# Substitutions in a minibinder against an ArsR family regulator

The starting design was a 63-residue minibinder that laid two helices against its target, an ArsR family transcriptional regulator. All structures and effects on binding described here came from computation, not experiment.

Target sequence: MAANPETEHRRLSILRHLERSSDYTSNASILIDVVNGVGVSTTEDQMRAALAWLADAELIEMTDHGHVVIATATVRGAEVALGRSVYPGVKRPTARR

Starting design: SPLTPAEEARVRELLEQIAAIVAENARLRRKREAEGLSAAEERRYRENREALKEKEREVERIS

This is the structural model for those sequences.
């Protein structure tokens, strides 16, 4: 039932970056770099699957133009990123250092 | 290591199926808000949620 820890961390990392982005919006290419940069190994295929899961969970809105995928966090997604809400399948944020 | 051609084809197929599920569930959620869903539509929504989880897991395993 629960996703593995790496999967849950990937989802949180996506949401955290979107919450910090202008209009809660970014694209999959940037997200891959950001998530890999914080140590969560993520392929293009894993990113597309994670974005789809997040969109189905209504934590983001997603537009797929083929080679360009745009993601925008919803208000709910931003609240999960900030740790104001819990969503099963997304890692809870820990205190920053 | 790189994916074999068979693995690449399978991942491509899975991602297409995932996209279709997400689109269908988005439509079902809009319908639920506007007029509600039948029992069959609620069952389809739940089945789609389970299928999405299974397909995402498979993409992660292959990739």
């Amino acid at each position: 039932m629960a996703a593995n820890p790496e999967t849950e961390h990937r989802r949180l990392s996506i949401l955290r970056h979107l919450e910090r982005s202008s209009d809660y919006t970014s694209n999959a290419s940037i997200l891959i770099d950001v998530v890999n940069g914080v140590g969560v190994s993520t392929t293009e295929d894993q990113m597309r699957a994670a974005l789809a899961w997040l969109a189905d969970a209504e934590l983001i809105e997603m537009t797929d133009h083929g080679h360009v995928v745009i993601a925008t966090a919803t208000v709910r997604g931003a609240e999960v990123a900030l740790g104001r809400s819990v969503y099963p399948g997304v890692k809870r944020p820990t205190a920053r250092r | 290591s790189p994916l074999t051609p068979a693995e690449e084809a399978r991942v491509r197929e899975l991602l297409e199926q995932i996209a279709a599920i997400v689109a269908e569930n988005a439509r079902l959620r809009r319908k639920r808000e506007a007029e509600g869903l039948s029992a069959a539509e609620e069952r389809r929504y739940r089945e789609n949620r389970e299928a999405l989880k299974e397909k995402e897991r498979e993409v992660e395993r292959i990739s």

From binder helix 1, Val11, Leu15 and Val22 rested along the target helix between Asp45 and Ala52. Farther on, the binder's Asn25, Arg29, Arg49 and Leu52 gathered around target Asp56. Late in helix 2, Glu56 and Glu60 paired with target Arg11 and Arg10, respectively, while binder Val59 lay against target Asp45 and Ala49.

## Along the two binder helices

L15Q was predicted to leave the target far more weakly held. Binder Leu15 had packed against target Asp45, Arg48 and Ala49, and the mutant could not be placed reliably. Glutamine probably put a polar amide where the alanine methyl and the neighboring side-chain carbons suited a hydrocarbon.

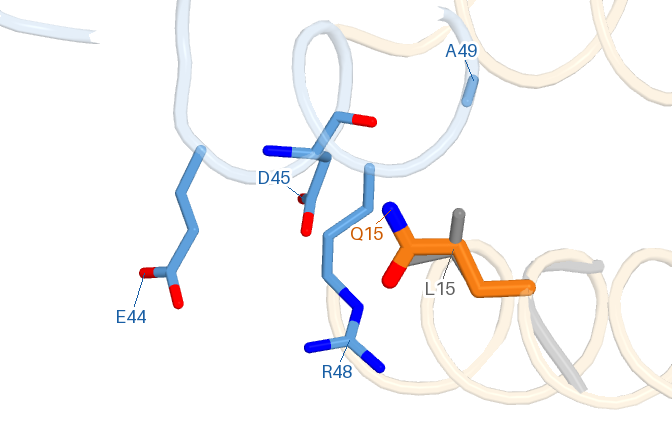
L15Q overlaid on the earlier pose, with the old side chain gray, the new one orange, and target Asp45, Arg48 and Ala49 blue. Throughout, dashed lines are the polar contacts of just the one model drawn; only those that persist from model to model count as bonds in the text.

With R57A, predicted binding went up. Binder Arg57 had only grazed target Met1, and alanine made no lasting contact, so these contacts did not explain the gain. Removing a positive charge near the target's arginine-bearing first helix may have helped. This mutant became the current lead, and Ala57 was carried forward.

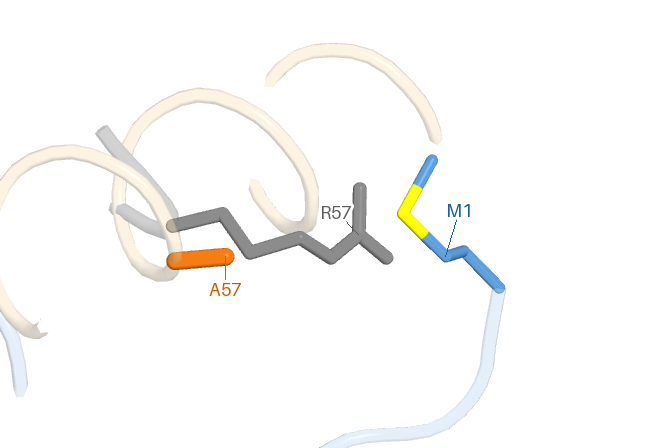
R57A beside target Met1.

Introduced into the current lead, V59Y gave a severely compromised computed affinity. Binder Val59 had sat against target Asp45 and Ala49, whereas tyrosine yielded no dependable complex. The ring was probably too large for this close approach between helices.

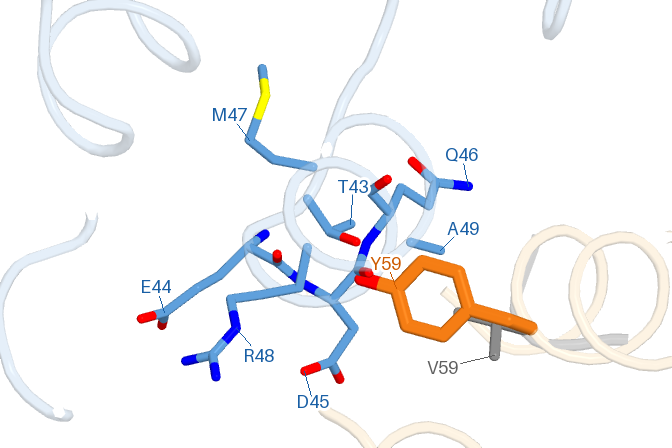
V59Y laid onto the earlier pose, near target Asp45, Gln46 and Ala49.

R29F left a far weaker predicted hold on the target. Binder Arg29 had formed salt bridges with target Asp56 and Glu58 and a hydrogen bond to the Asp56 backbone. The mutant's placement was uncertain, plausibly because phenylalanine offered this acidic patch neither charge nor a side-chain donor.

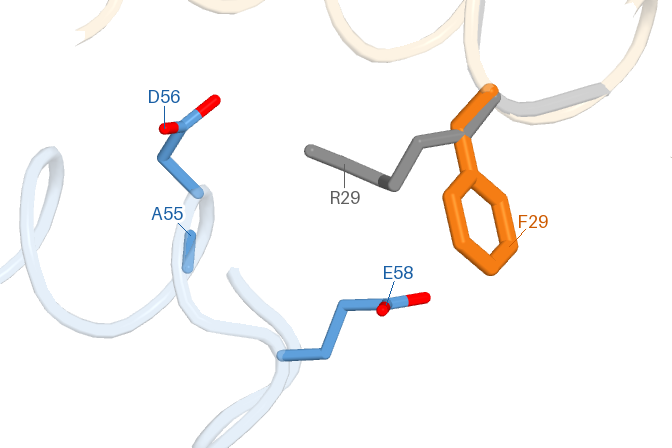
R29F on the earlier pose, with target Ala55, Asp56 and Glu58.

When V59A was made, modelled binding fell sharply. No trustworthy arrangement emerged in place of valine's packing on target Asp45 and Ala49. Taken with tyrosine, alanine suggested a narrow size requirement, with a lone methyl too small to fill the space.

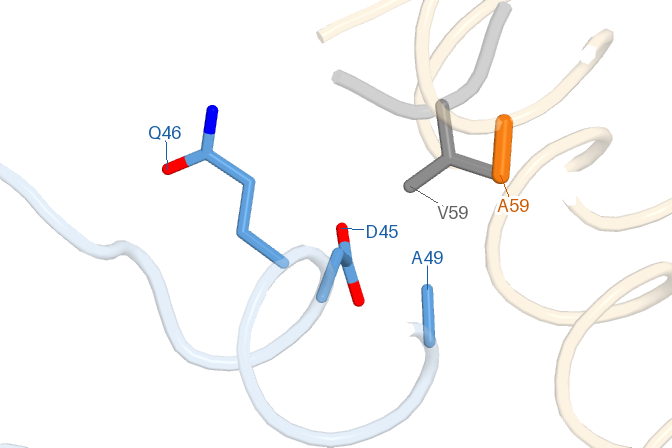
V59A with target Asp45, Gln46 and Ala49.

V22M gave a much poorer predicted affinity. Methionine kept valine's contact with target Ala52 and also reached target Met62. However, binder Leu15 lost target Ala49, and binder Asn25 and Arg29 lost their hydrogen bonds to target Asp56. The longer side chain appeared to gain its contact by unseating helix 1.

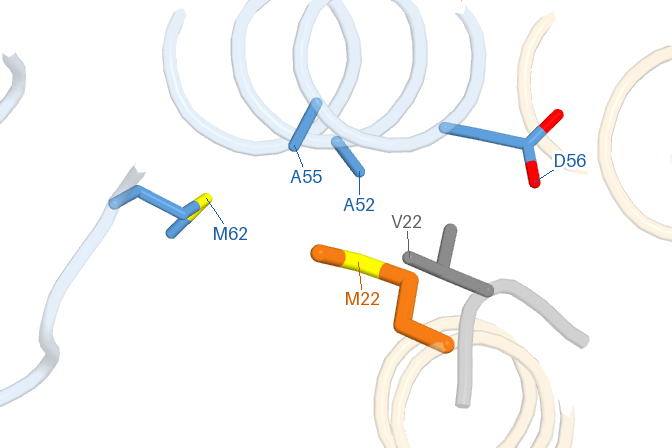
V22M among target Ala52, Asp56 and Met62.

## Around the target's charged patches

Under R29G, the target was expected to be held far more loosely. Glycine had no side chain to replace arginine's pairing with target Asp56 and Glu58, and the binding mode was unresolved. Its flexibility may also have destabilized helix 1.

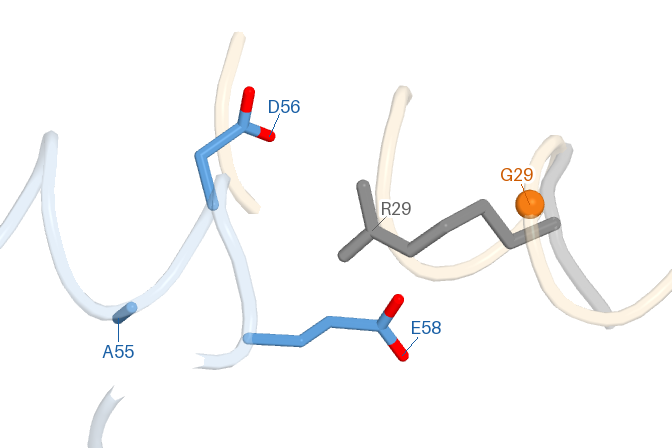
R29G superimposed on the earlier pose, beside target Asp56 and Glu58.

Making E60R sent computed binding steeply down. Binder Glu60 had hydrogen-bonded to target Thr7 and formed a salt bridge with target Arg10, but the mutant had no reliable placement. Reversing the charge likely turned attraction into repulsion.

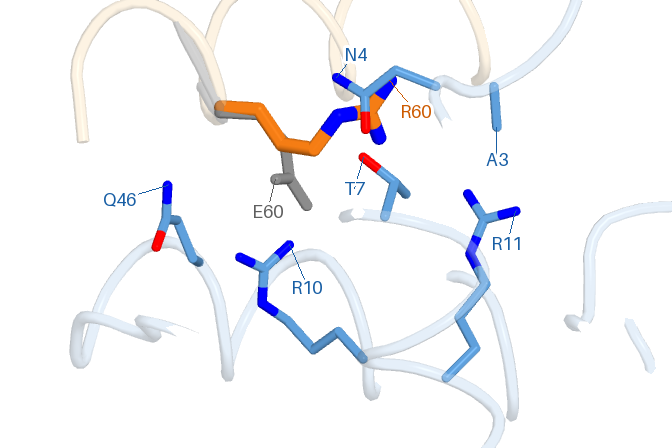
E60R on the earlier pose, near target Thr7, Arg10 and Arg11.

Placed in helix 2, L52K greatly reduced the predicted affinity. In the current lead, Leu52 lay against target Trp53 and Asp56, while the lysine complex was too uncertain to interpret. Any attraction to the aspartate apparently failed to make up for leucine's nonpolar cover of the tryptophan.

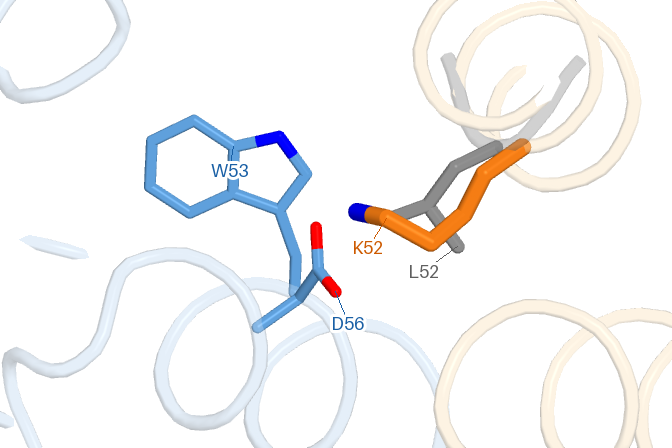
L52K overlaid on the earlier pose, with target Trp53 and Asp56.

S63N was predicted to loosen the hold on the target greatly. The binder's terminal Ser63 had touched target Gln46. Asparagine kept that contact and added packing and a hydrogen bond with target Thr43, so the contacts did not account for the loss.

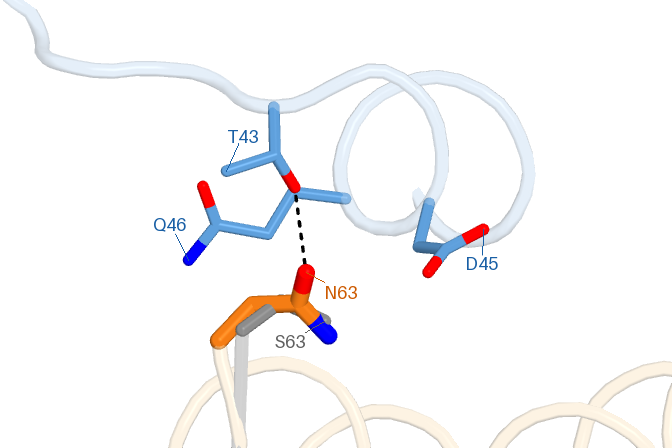
S63N next to target Thr43, Asp45 and Gln46.

With R29H, modelled binding dropped far below that of the current lead, and the mutant could not be positioned with confidence. Histidine is shorter than arginine and mostly neutral, so it probably could not bridge target Asp56 and Glu58. Like phenylalanine and glycine, it pointed to a need for both reach and positive charge.

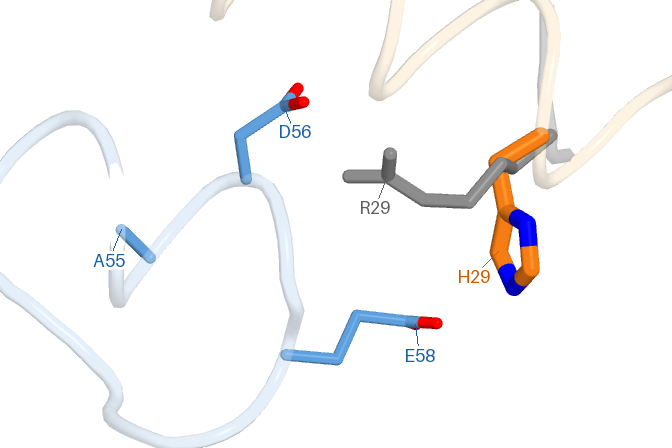
R29H laid onto the earlier pose, facing target Asp56 and Glu58.

Once introduced, R49I badly compromised the computed affinity. In the current lead, Arg49 made a salt bridge with target Asp56 and a hydrogen bond with target Tyr87. Isoleucine's hydrocarbon side chain could supply neither, which may explain why no credible complex emerged.

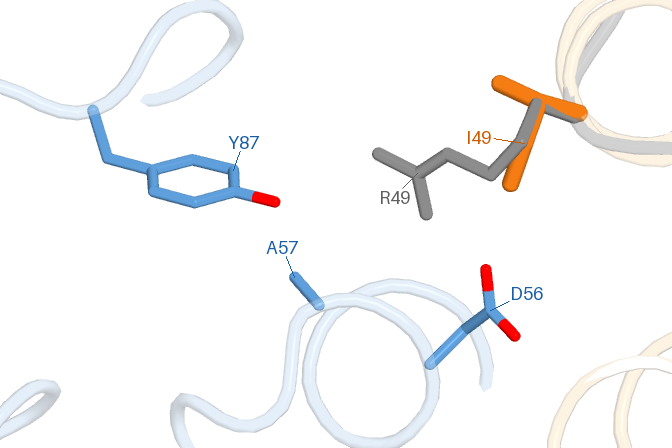
R49I on the earlier pose, with target Asp56, Ala57 and Tyr87.

## The face around target Ala49 and its flanks

With L15M in place, the predicted grip on the target was much weaker. Methionine retained leucine's packing on target Arg48 and Ala49 but not on Asp45. Hydrophobicity alone seemed insufficient, and leucine's branched shape probably fitted better than a flexible, unbranched chain.

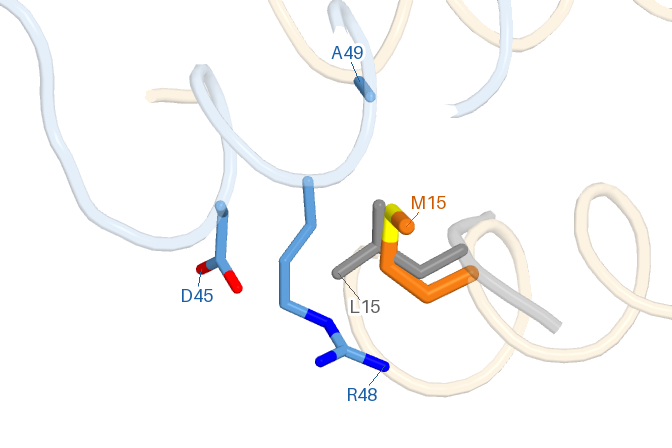
L15M against target Asp45, Arg48 and Ala49.

When E60K was made, expected binding fell heavily. Glutamate's links to target Thr7 and Arg10 gave way to an ill-defined complex. As with arginine, the likely cause was a positive charge facing an already positive surface.

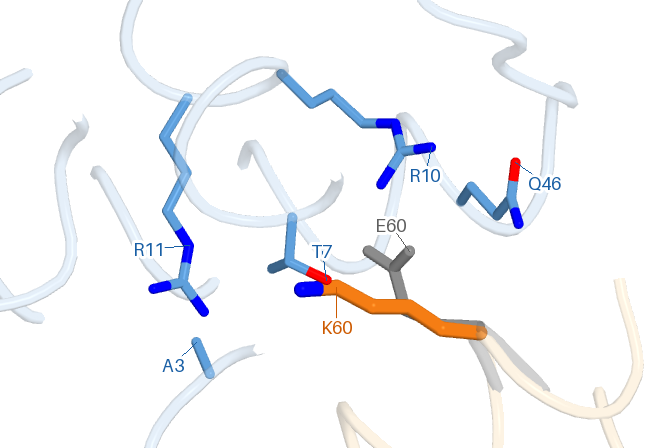
E60K superimposed on the earlier pose, near target Thr7, Arg10 and Arg11.

R49N gave a far lower modelled affinity, with no dependable bound arrangement. Asparagine can form hydrogen bonds, but it is neutral and was probably too short to take over arginine's contacts with target Asp56 and Tyr87. Neither it nor isoleucine could stand in for the long cation.

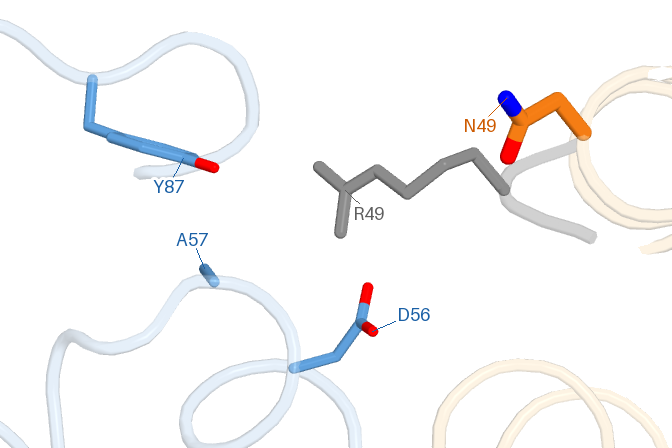
R49N with target Asp56, Ala57 and Tyr87.

L15F was computed to hold the target much less tightly. Like leucine, phenylalanine touched target Asp45, Arg48 and Ala49, but binder Val11 came off target Asp45 and binder Val22 came off target Ala52. The ring may have propped helix 1 away from the surface.

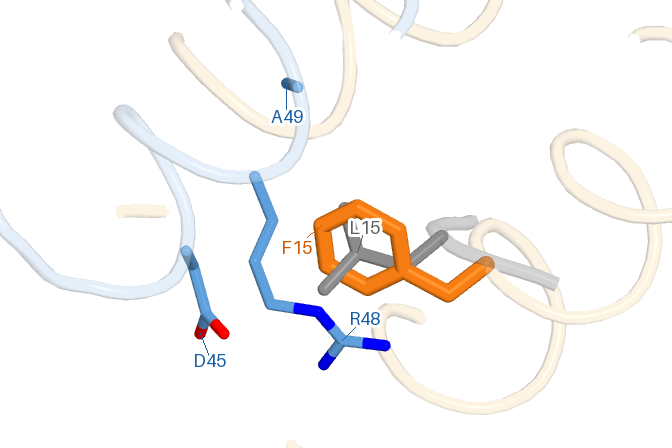
L15F beside target Asp45, Arg48 and Ala49.

With I18W, predicted binding declined steeply. Binder Ile18 had only brushed target Ala49 and Ala52, and the tryptophan mutant found no convincing seat. Light contact apparently did not mean there was room for an indole ring.

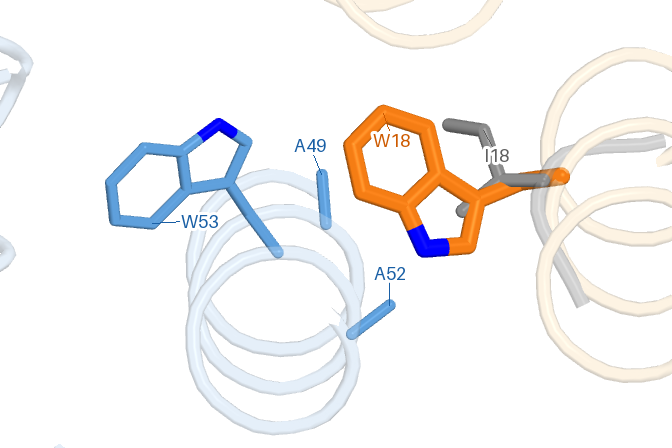
I18W overlaid on the earlier pose, near target Ala49, Ala52 and Trp53.

## Opposite target Arg10 and Arg11

Introduced into the current lead, E56Y roughly conserved the predicted affinity. Binder Glu56 had formed a salt bridge with target Arg11 and packed against target Ala49 and Trp53. Tyrosine kept only the Trp53 packing but hydrogen-bonded to the target backbone at Ala52 and Trp53.

Elsewhere, binder Arg12 gained a salt bridge with target Asp45, and binder Glu60 reached target Ala3 and the backbone of target Asn4. Binder Asn25 lost its hydrogen bond to target Asp56, and binder Val59 left target Asp45 and Ala49. Gains and losses seemed to cancel, and the substitution was not carried forward.

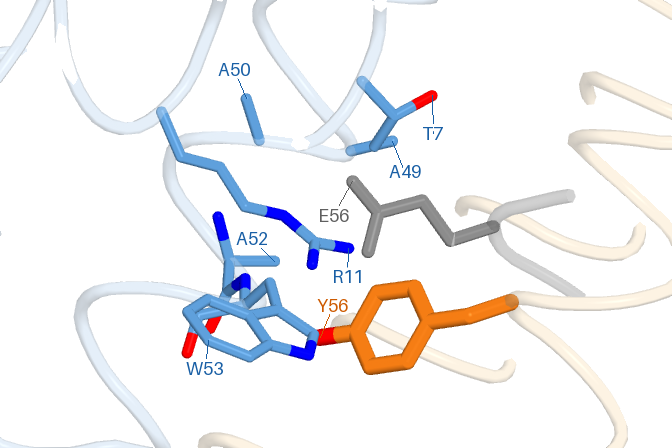
E56Y among target Arg11, Ala49, Ala52 and Trp53.

With E60Y, the target was predicted to be held more tightly. Tyrosine gave up glutamate's hydrogen bond to target Thr7 and salt bridge with target Arg10. Instead it packed against both residues and target Gln46, with a backbone hydrogen bond to the latter as well. The neutral ring probably covered more surface while avoiding the repulsion suspected for arginine and lysine. The substitution was kept.

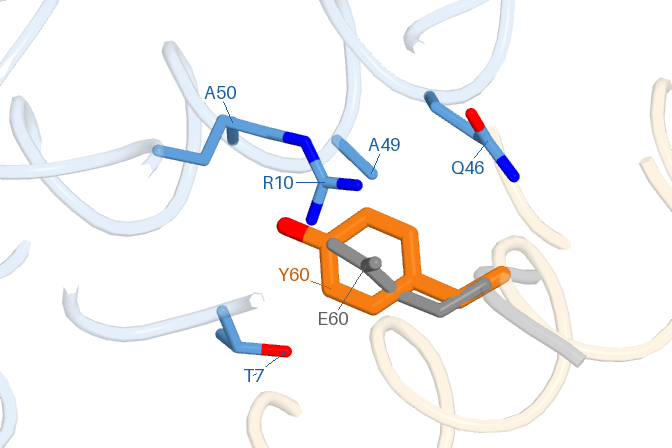
E60Y with target Thr7, Arg10 and Gln46.

## The interface as a whole

The best design was R57A/E60Y, which had a confidently modelled interface and was predicted to bind far better than the start.

Final design: SPLTPAEEARVRELLEQIAAIVAENARLRRKREAEGLSAAEERRYRENREALKEKEAEVYRIS

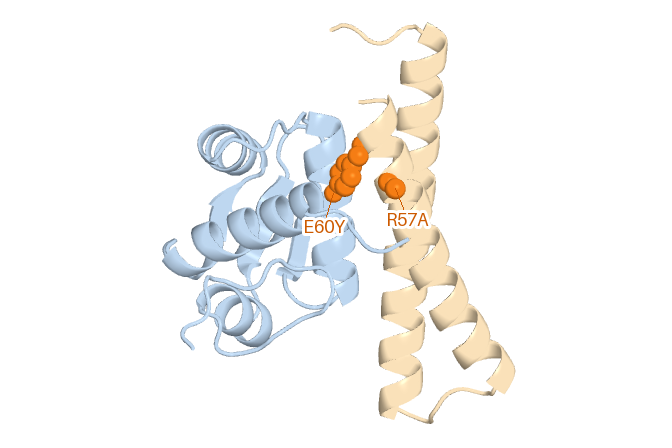
The final complex, with the target pale blue, the binder pale orange and the R57A/E60Y side chains as orange spheres.

The predictions favored arginine at binder positions 29 and 49, facing the acidic patch of target Asp56 and Glu58, with binder Asn25 hydrogen-bonding alongside. Along the target's alanine-rich helix, they favored closely fitted aliphatic side chains on the binder: Leu15, Ile18, Val22, Leu52 and Val59. Near the target's first helix, they preferred alanine to arginine at binder position 57 and tyrosine to glutamate at 60, while position 56 accepted glutamate or tyrosine. Serine fared much better than asparagine at 63.

The changes to avoid, by the same predictions, were replacing either of those binder arginines, placing positive charge at 52 or 60, adding bulk or length at 15, 18, 22 or 59, making 15 polar, and shrinking 59. An added local contact was no guarantee of better predicted binding, especially when established contacts were lost elsewhere.